# Reading a Two-Helix Binder Against a CRP-like Protein

Target, a CRP-like cAMP-binding protein from Rhodobacterales: MDLISFLTQGETPMPRAAAAEFAALWAIRRVLPGTPLSHQGEADTSEYVLLNGRADLTIGDADGAIACVGLFAGPCVITPNLARTRDGNAYATLEVTDEALIAEMDSETLTERMLVNEEIRNWANAVLRQEIQRKADREWALASLKGAARLAWFRERYPEHETGFAHGLIASFLGMTPVSLSRLRKETRSGRH
Starting binder, a 63-residue minibinder: MTEEERELLRQFLYLQEIINDLFEDASKSGIGRRTAFREILKISSAQDSIFEKIDELAEKKSQ

The predicted pose of the binder on its target:
Amino acid sequence: MDLISFLTQGETPMPRAAAAEFAALWAIRRVLPGTPLSHQGEADTSEYVLLNGRADLTIGDADGAIACVGLFAGPCVITPNLARTRDGNAYATLEVTDEALIAEMDSETLTERMLVNEEIRNWANAVLRQEIQRKADREWALASLKGAARLAWFRERYPEHETGFAHGLIASFLGMTPVSLSRLRKETRSGRH
Amino acid sequence: MTEEERELLRQFLYLQEIINDLFEDASKSGIGRRTAFREILKISSAQDSIFEKIDELAEKKSQ
């Protein structure tokens, strides 16, 4: 899907004329797997649309434990810059998991254009609201649901992710061990009542 | 940008810092996760109210 089509037909659609003008602010590039887009603890000034491919967002602690906090399958907007940075530095690592086509723009440029363009302003806020809701939904699921119910929730909310992401990433996203996820996947395939 | 708009933007950004802290803390440790999603959603609602004020002021200036 090209960027203009994504902007006119996605979850936060804009009129085609506005979408064409907005799309001109983005640079389209191909990214090879294993190329990080952002590193935890380093400067990050970018906004990303994932036009094709998959990406993940992870947070590491000082002990080296890594938690997956986002799984993205294009076409989608990746978490807005202000929602994944602190004082201009990334608090999570963003990495493509396979060859991806991305649109990238400067975050400060987006902010400046929001101040003078109603369509860009409405799009940017809608994207931010949706991402914050998505983050809160995951935290709710991990706080409120047990393993089998978490997997059911995941399958309903992310119907294409189970086959698209590595087992270990999915387990981390659901706050469980790979062994626990493997057991639950077997149990839910057995047709138990 | 007026001082009113500048103050509203500061408030919006401050609320986002709180959301980011709640999310990062819950993600790293799991401690406070039950409280975090409720607080994040409340703060997000407050941000949306601030956004509506910023949007209204910006539309006045474009006329």

CRP-like proteins are bacterial transcription regulators. The site is mostly helical. Leu82, Leu128 and Ile132 offer greasy surface, Arg86, Arg121 and Arg129 carry positive charge, and Glu118 and Glu139 carry negative charge. The binder meets it with two helices: helix 1 includes Phe12 to Lys28, and helix 2 includes Arg33 to Glu59.

Every structure and outcome below comes from a structure prediction model, not from an experiment. The baseline is the best design so far, beginning with the starting binder.

## Arg129 and the Arg86 loop

Does putting methionine in place of Ala26 and phenylalanine in place of Gln47 reduce the binder's affinity for the target? Yes, the prediction is a large reduction, and the baseline stays. In the baseline, Ala26 on helix 1 only grazes the target's Glu139, while Gln47 on helix 2 hydrogen-bonds to Arg129 and packs against it. The mutant gets no reliable placement, so its new contacts can't be read. Phenylalanine can't replace the side-chain hydrogen bond, which may contribute, but the two replacements aren't separated.

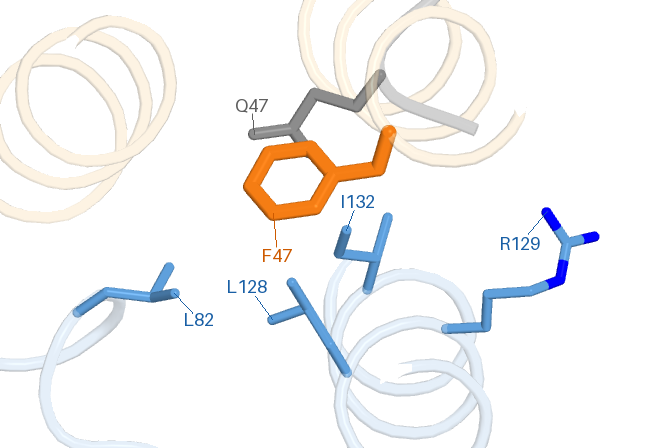
Phenylalanine in place of Gln47, near the target's Leu82, Leu128, Arg129 and Ile132 (old side chain gray, new one orange, target residues blue). These views use one predicted model apiece and draw its polar contacts as dashes; the text follows the consensus of the predictions, so the two can differ.

Would you expect serine in place of Asn20 and aspartate in place of Glu24 to destabilize the binder–target complex? Yes, the complex is predicted to be much less stable, so the baseline stands. Both residues sit on helix 1. Asn20 hydrogen-bonds to the backbone of the target's Leu82 and Thr85 and packs on Ala83 and Tyr91; Glu24 forms a salt bridge with Arg86 and also packs on Tyr91. The model finds no trustworthy pose for the mutant. Both new side chains are smaller, and aspartate keeps the charge, so lost reach is a plausible reason.

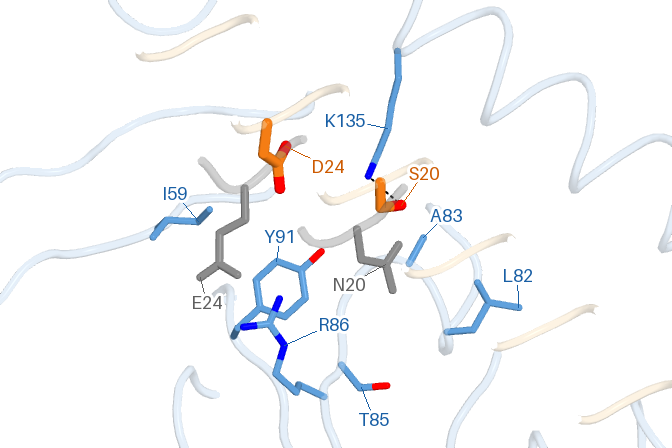
Serine in place of Asn20 and aspartate in place of Glu24, near the target's Leu82, Ala83, Thr85, Arg86 and Tyr91.

## The Glu139 and Trp140 end

Is histidine in place of Phe23, together with leucine in place of Phe37, an upgrade over the baseline for binding? No, it's predicted to be a steep downgrade, and it isn't kept. Phe23, on helix 1, packs on the target's Val69, Tyr91, Lys135 and Glu139. Phe37, on helix 2, covers Ala136, Glu139 and Trp140. No confident pose emerges for the mutant. Leucine lacks the aromatic ring that faces Trp140, a possible weakness, though the pair leaves the blame unassigned.

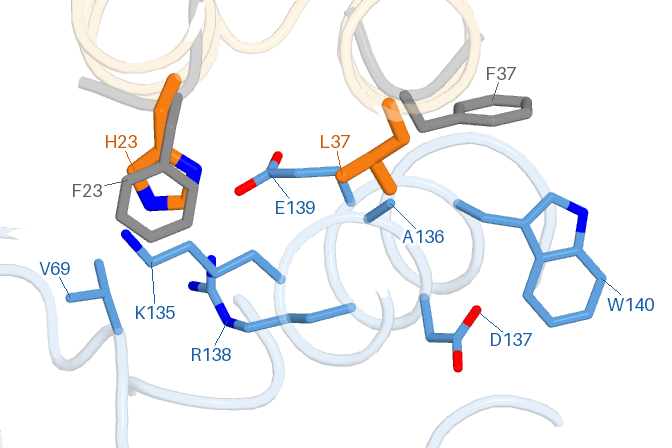
Histidine in place of Phe23 and leucine in place of Phe37, laid onto the earlier design's pose, near the target's Val69, Lys135, Glu139 and Trp140.

Will the target be bound less tightly after glutamine replaces Lys28 and asparagine replaces Arg33? Yes, far less tightly by prediction, and the baseline is unchanged. Lys28, late in helix 1, packs on the target's Ile59. Arg33, early in helix 2, pairs with Glu139 and packs on Leu142 and Ala143, despite having the like-charged Arg138 nearby. The mutant's placement is too uncertain to interpret. Neutral asparagine can't form the salt bridge with Glu139, which probably matters, but the lysine change may matter too.

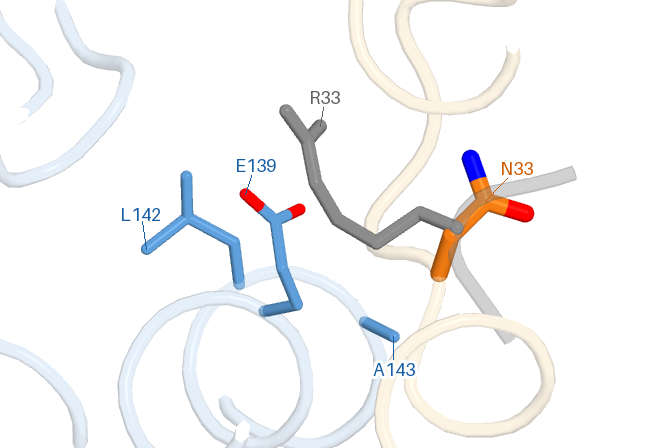
Asparagine in place of Arg33, laid onto the earlier design's pose, near the target's Glu139, Leu142 and Ala143.

## Asn20 and its neighbors

Does the mutant with histidine in place of Asn20 and leucine in place of Phe23 enhance binding to the target? No, it's predicted to bind much more weakly, and the baseline remains. Asn20 supplies the hydrogen bonds to the backbone of the target's Leu82 and Thr85, and Phe23, one turn along, packs on Val69, Tyr91, Lys135 and Glu139. Again there's no dependable pose to compare. Histidine is bulkier than asparagine and may fit poorly there, but this pair can't show which replacement does the harm.

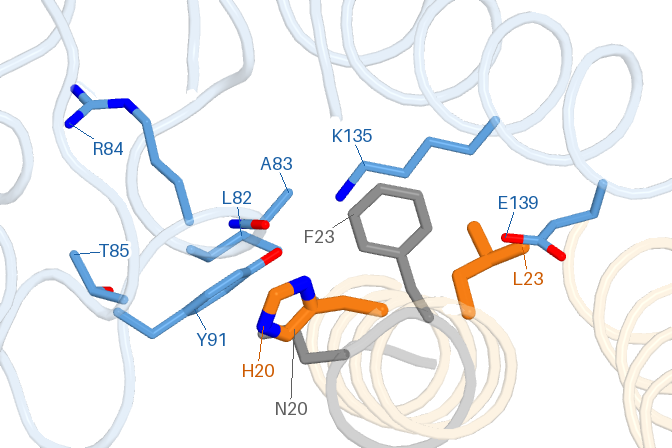
Histidine in place of Asn20 and leucine in place of Phe23, near the target's Leu82, Ala83, Thr85, Tyr91 and Lys135.

Does serine in place of Asn20, with aspartate in place of Gln47, reduce affinity? Yes, a large loss is predicted, and the replacements are dropped. Asn20 holds the Leu82–Thr85 stretch of the target, while Gln47 hydrogen-bonds to Arg129. The model can't place this mutant with confidence either. Aspartate's negative charge should be compatible with Arg129, so charge alone doesn't explain the loss; serine's shorter reach at position 20 is one suspect.

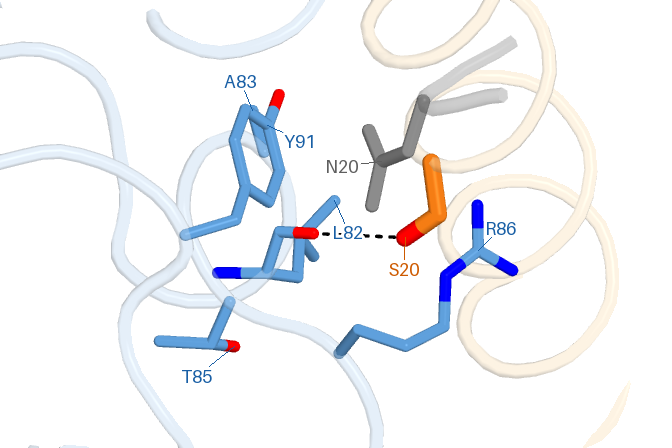
Serine in place of Asn20, near the target's Leu82, Ala83, Thr85, Arg86 and Tyr91.

## Position 23 and the Arg121 end

Would you expect leucine in place of Phe23 and asparagine in place of Asp55 to destabilize the complex? No, the complex is predicted to be more stable, and this mutant becomes the new baseline. Leu23 keeps its packing on the target's Lys135 and Glu139 but gives up Val69 and Tyr91. Near the end of helix 2, Asp55 has a salt bridge with Arg121 but sits close to the like-charged Glu118; Asn55 instead hydrogen-bonds to Arg121 and Asn122. Removing that repulsion may help. The gain belongs to the pair, and Gln16 and Ile19 also pick up packing on Ala83 and Ile132.

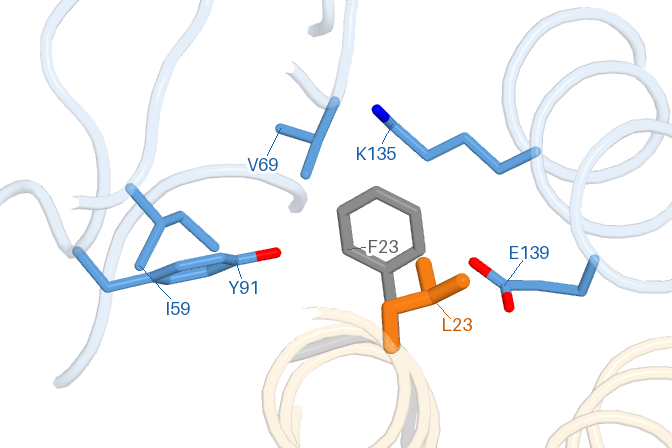
Leucine in place of Phe23, near the target's Ile59, Val69, Tyr91, Lys135 and Glu139.

Is asparagine in place of Arg34, with methionine in place of the new Asn55, an upgrade? No, it's predicted to be a severe downgrade, so the baseline keeps both residues. Arg34, on helix 2, hydrogen-bonds to the backbone of the target's Ala143, and Asn55 hydrogen-bonds to Arg121 and Asn122. The mutant has no well-defined pose. Methionine is a poor stand-in for a hydrogen-bonding side chain, which may explain part of the loss.

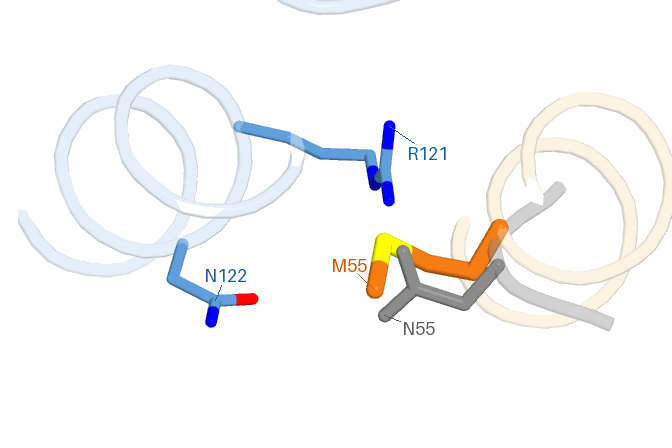
Methionine in place of Asn55, near the target's Arg121 and Asn122.

## Trp140 and the Arg86 loop

Will the target be bound less tightly after alanine replaces Leu13 and methionine replaces Phe37? Yes, much less tightly, the model predicts, and the baseline holds. This time the pose is readable. Leu13 has no steady target contact, and Ala13 only brushes Leu82. Met37 still packs on Trp140 but loses Ala136 and Glu139. Elsewhere, Ile19 leaves Ile132 and Gln47 stops packing on Arg129, while Asp48 trades its hydrogen bond with Asn125 for a salt bridge with Arg129. The loss of aromatic surface at position 37 may contribute.

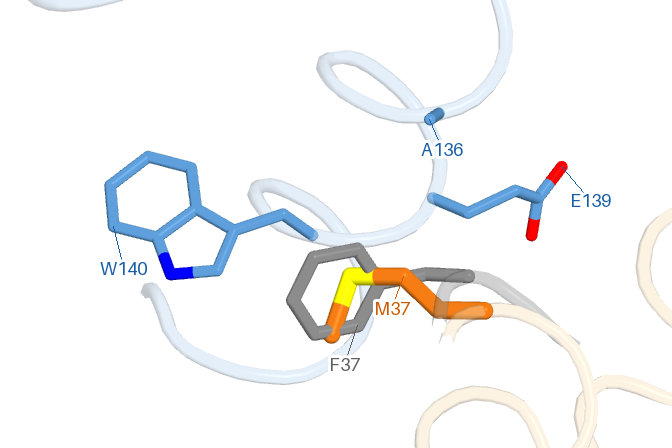
Methionine in place of Phe37, near the target's Ala136, Glu139 and Trp140.

Does the mutant with leucine in place of Asn20 and methionine in place of Asp21 enhance binding? No, binding is predicted to fall sharply, and neither replacement is carried forward. Asn20 hydrogen-bonds to the target's backbone at Leu82 and Thr85, and its neighbor Asp21 forms a salt bridge with Arg86. The mutant's pose isn't reliable. Both new side chains are nonpolar, so neither can restore those polar contacts, a likely reason for the drop.

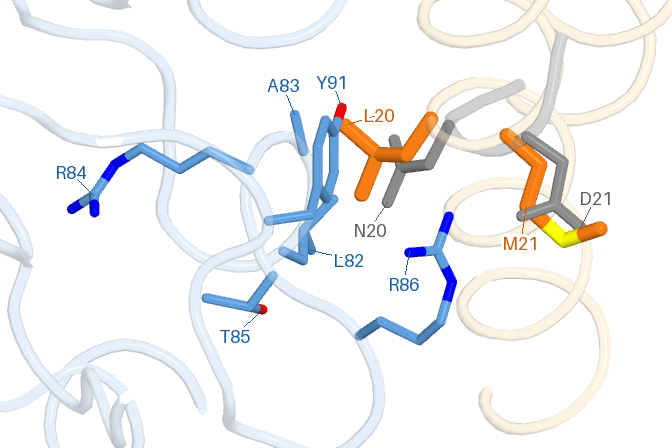
Leucine in place of Asn20 and methionine in place of Asp21, laid onto the earlier design's pose, near the target's Leu82, Ala83, Thr85, Arg86 and Tyr91.

## Position 23 and the helix 2 face

Does histidine in place of Leu23 reduce the binder's affinity? No, it's predicted to raise it, and the mutant becomes the baseline. His23 packs on the target's Val69 and Lys135, where Leu23 packed on Lys135 and Glu139, and Ser44 gains packing on Ile132. This replacement is made alone, so the gain is its own in this background. The contacts are exchanged more than added, so they explain it only in part.

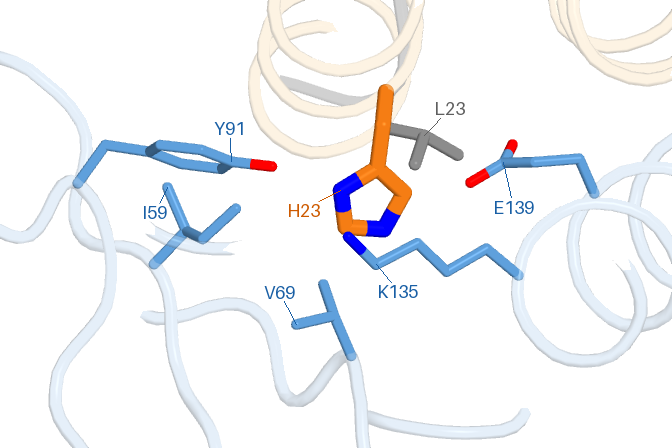
Histidine in place of Leu23, near the target's Ile59, Val69, Tyr91, Lys135 and Glu139.

Would you expect serine in place of Glu5 to destabilize the complex? No, predicted stability stays about the same, and the baseline is retained. Position 5, early in helix 1, has no steady contact with the target before or after. Losing a charge there seems to cost nothing at the interface.

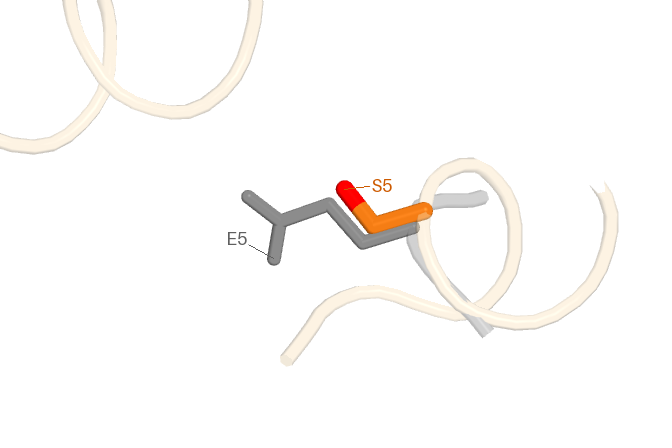
Serine in place of Glu5, with no target residue close enough to be drawn.

Is phenylalanine in place of His23, with alanine in place of Ser44, an upgrade? No, it's predicted to be a marked downgrade, and the baseline stays. Phe23 packs on the target's Lys135, Ala136 and Glu139 but loses Val69. Ser44, on helix 2, hydrogen-bonds to Arg129 through both backbone and side chain; Ala44 loses both bonds and keeps only its packing on Ile132. Alanine has no polar side chain to offer Arg129, a probable part of the cost. Arg33 and Asp48 gain contacts with Glu139 and Arg129, but these evidently don't compensate.

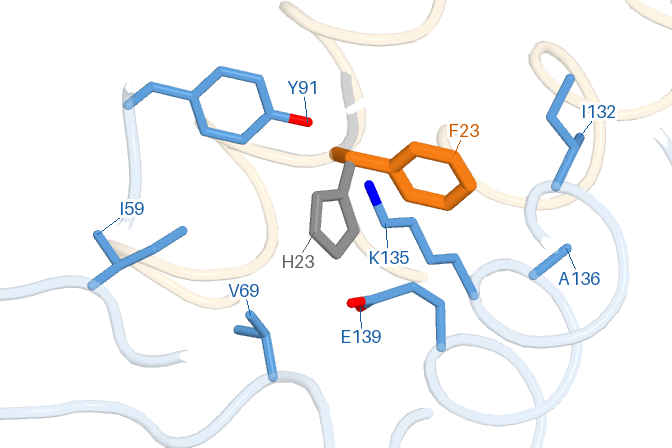
Phenylalanine in place of His23, near the target's Val69, Tyr91, Ile132, Lys135, Ala136 and Glu139.

## Leu128, Glu118 and Asn20

Will the target be bound less tightly after serine replaces Phe12 and leucine replaces Glu59? Yes, far less tightly by prediction, and the mutant is set aside. Phe12, on helix 1, packs on the target's Leu128; Glu59, near the end of helix 2, lies close to the like-charged Glu118. No clear pose is returned. Serine is small and polar where a greasy partner is needed, a reasonable suspect, since leucine at 59 would at least remove the repulsion.

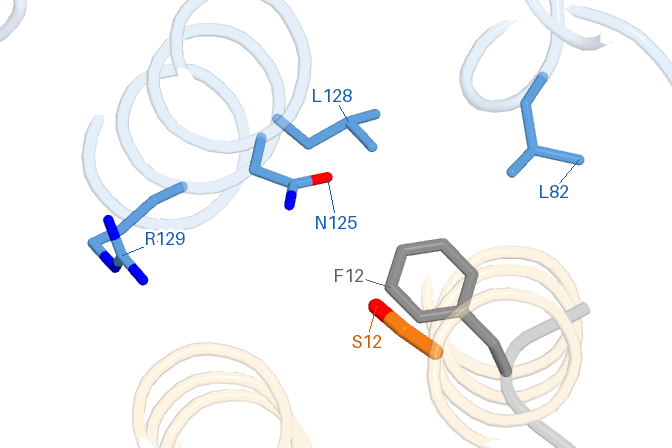
Serine in place of Phe12, near the target's Leu82, Asn125, Leu128 and Arg129.

Does the mutant with methionine in place of Gln16 and arginine in place of Glu59 enhance binding? Yes, binding is predicted to improve, and this is the new baseline. On helix 1, Gln16 packs on the target's Leu82 and Ala83; Met16 keeps both and adds Leu128 and Ile132. Arg59 turns a like-charge clash with Glu118 into a salt bridge. Greasy contact and opposite charge both suit their surroundings, though their shares of the gain aren't separated.

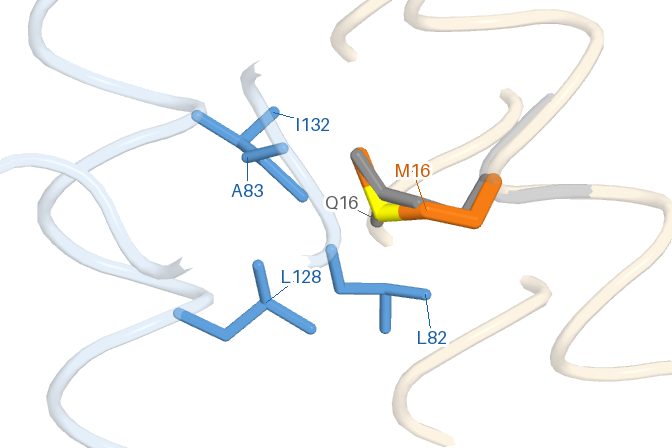
Methionine in place of Gln16, near the target's Leu82, Ala83, Leu128 and Ile132.

Does lysine in place of Glu17, with serine in place of Asn20, reduce affinity? Yes, a large reduction is predicted, and the baseline survives. Glu17 has no steady contact, and Lys17 only skims the target's Leu82, Thr85 and Arg86. Ser20 keeps packing on Ala83 and hydrogen-bonds to its backbone, but loses Asn20's bonds to Leu82, Thr85 and Tyr91. His23 also loses a hydrogen bond to Tyr91, and Ser44 loses both of its bonds to Arg129. New packing by Met1, Arg6 and Leu9 on Met114 and Leu115 doesn't make up for this. Serine's smaller size may be why it holds less.

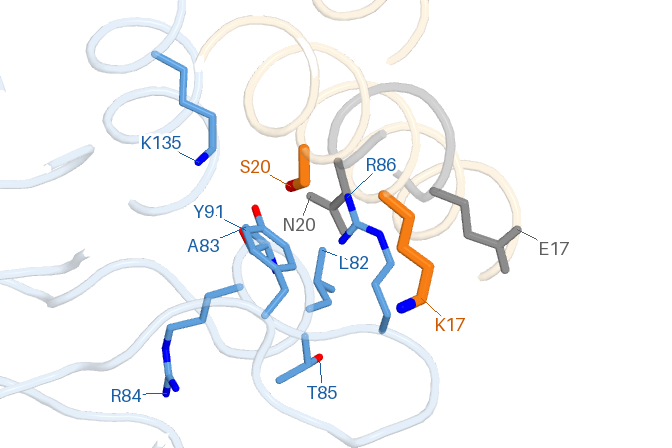
Serine in place of Asn20 and lysine in place of Glu17, near the target's Leu82, Ala83, Thr85, Arg86 and Tyr91.

## The finished interface

The best design carries Met16, His23, Asn55 and Arg59, and is predicted to bind far better than the starting binder.

Best design: MTEEERELLRQFLYLMEIINDLHEDASKSGIGRRTAFREILKISSAQDSIFEKINELARKKSQ

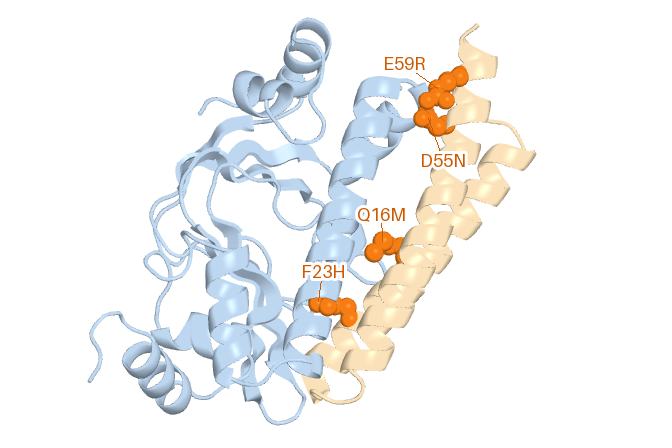
The whole final complex, target pale blue and binder pale orange, with the side chains that differ from the start as orange spheres.

## What this target wants from a binder

The predictions favor greasy side chains on helix 1 facing Leu82, Leu128 and Ile132: Phe12 and Met16 fill this role. They favor keeping Asn20, whose polar side chain reaches the Leu82–Thr85 backbone. Serine, histidine and leucine there all accompany large losses, though always alongside another replacement. Acids at 21 and 24 suit Arg86.

At position 23, histidine is the best supported choice, improving on leucine by itself; its failure beside leucine at 37 shows that context matters. Phe37 is worth keeping against Trp140, since both leucine and methionine there appear in losing pairs.

Along helix 2, the predictions favor Arg33 for Glu139, Arg34 for the Ala143 backbone, and polar Ser44 and Gln47 for Arg129. At the far end, Asn55 suits Arg121 and Asn122, and Arg59 suits Glu118. What to avoid is negative charge beside Glu118, and nonpolar or shortened side chains where polar ones hold the target. Most of these lessons rest on paired replacements, so they are leads to test one at a time.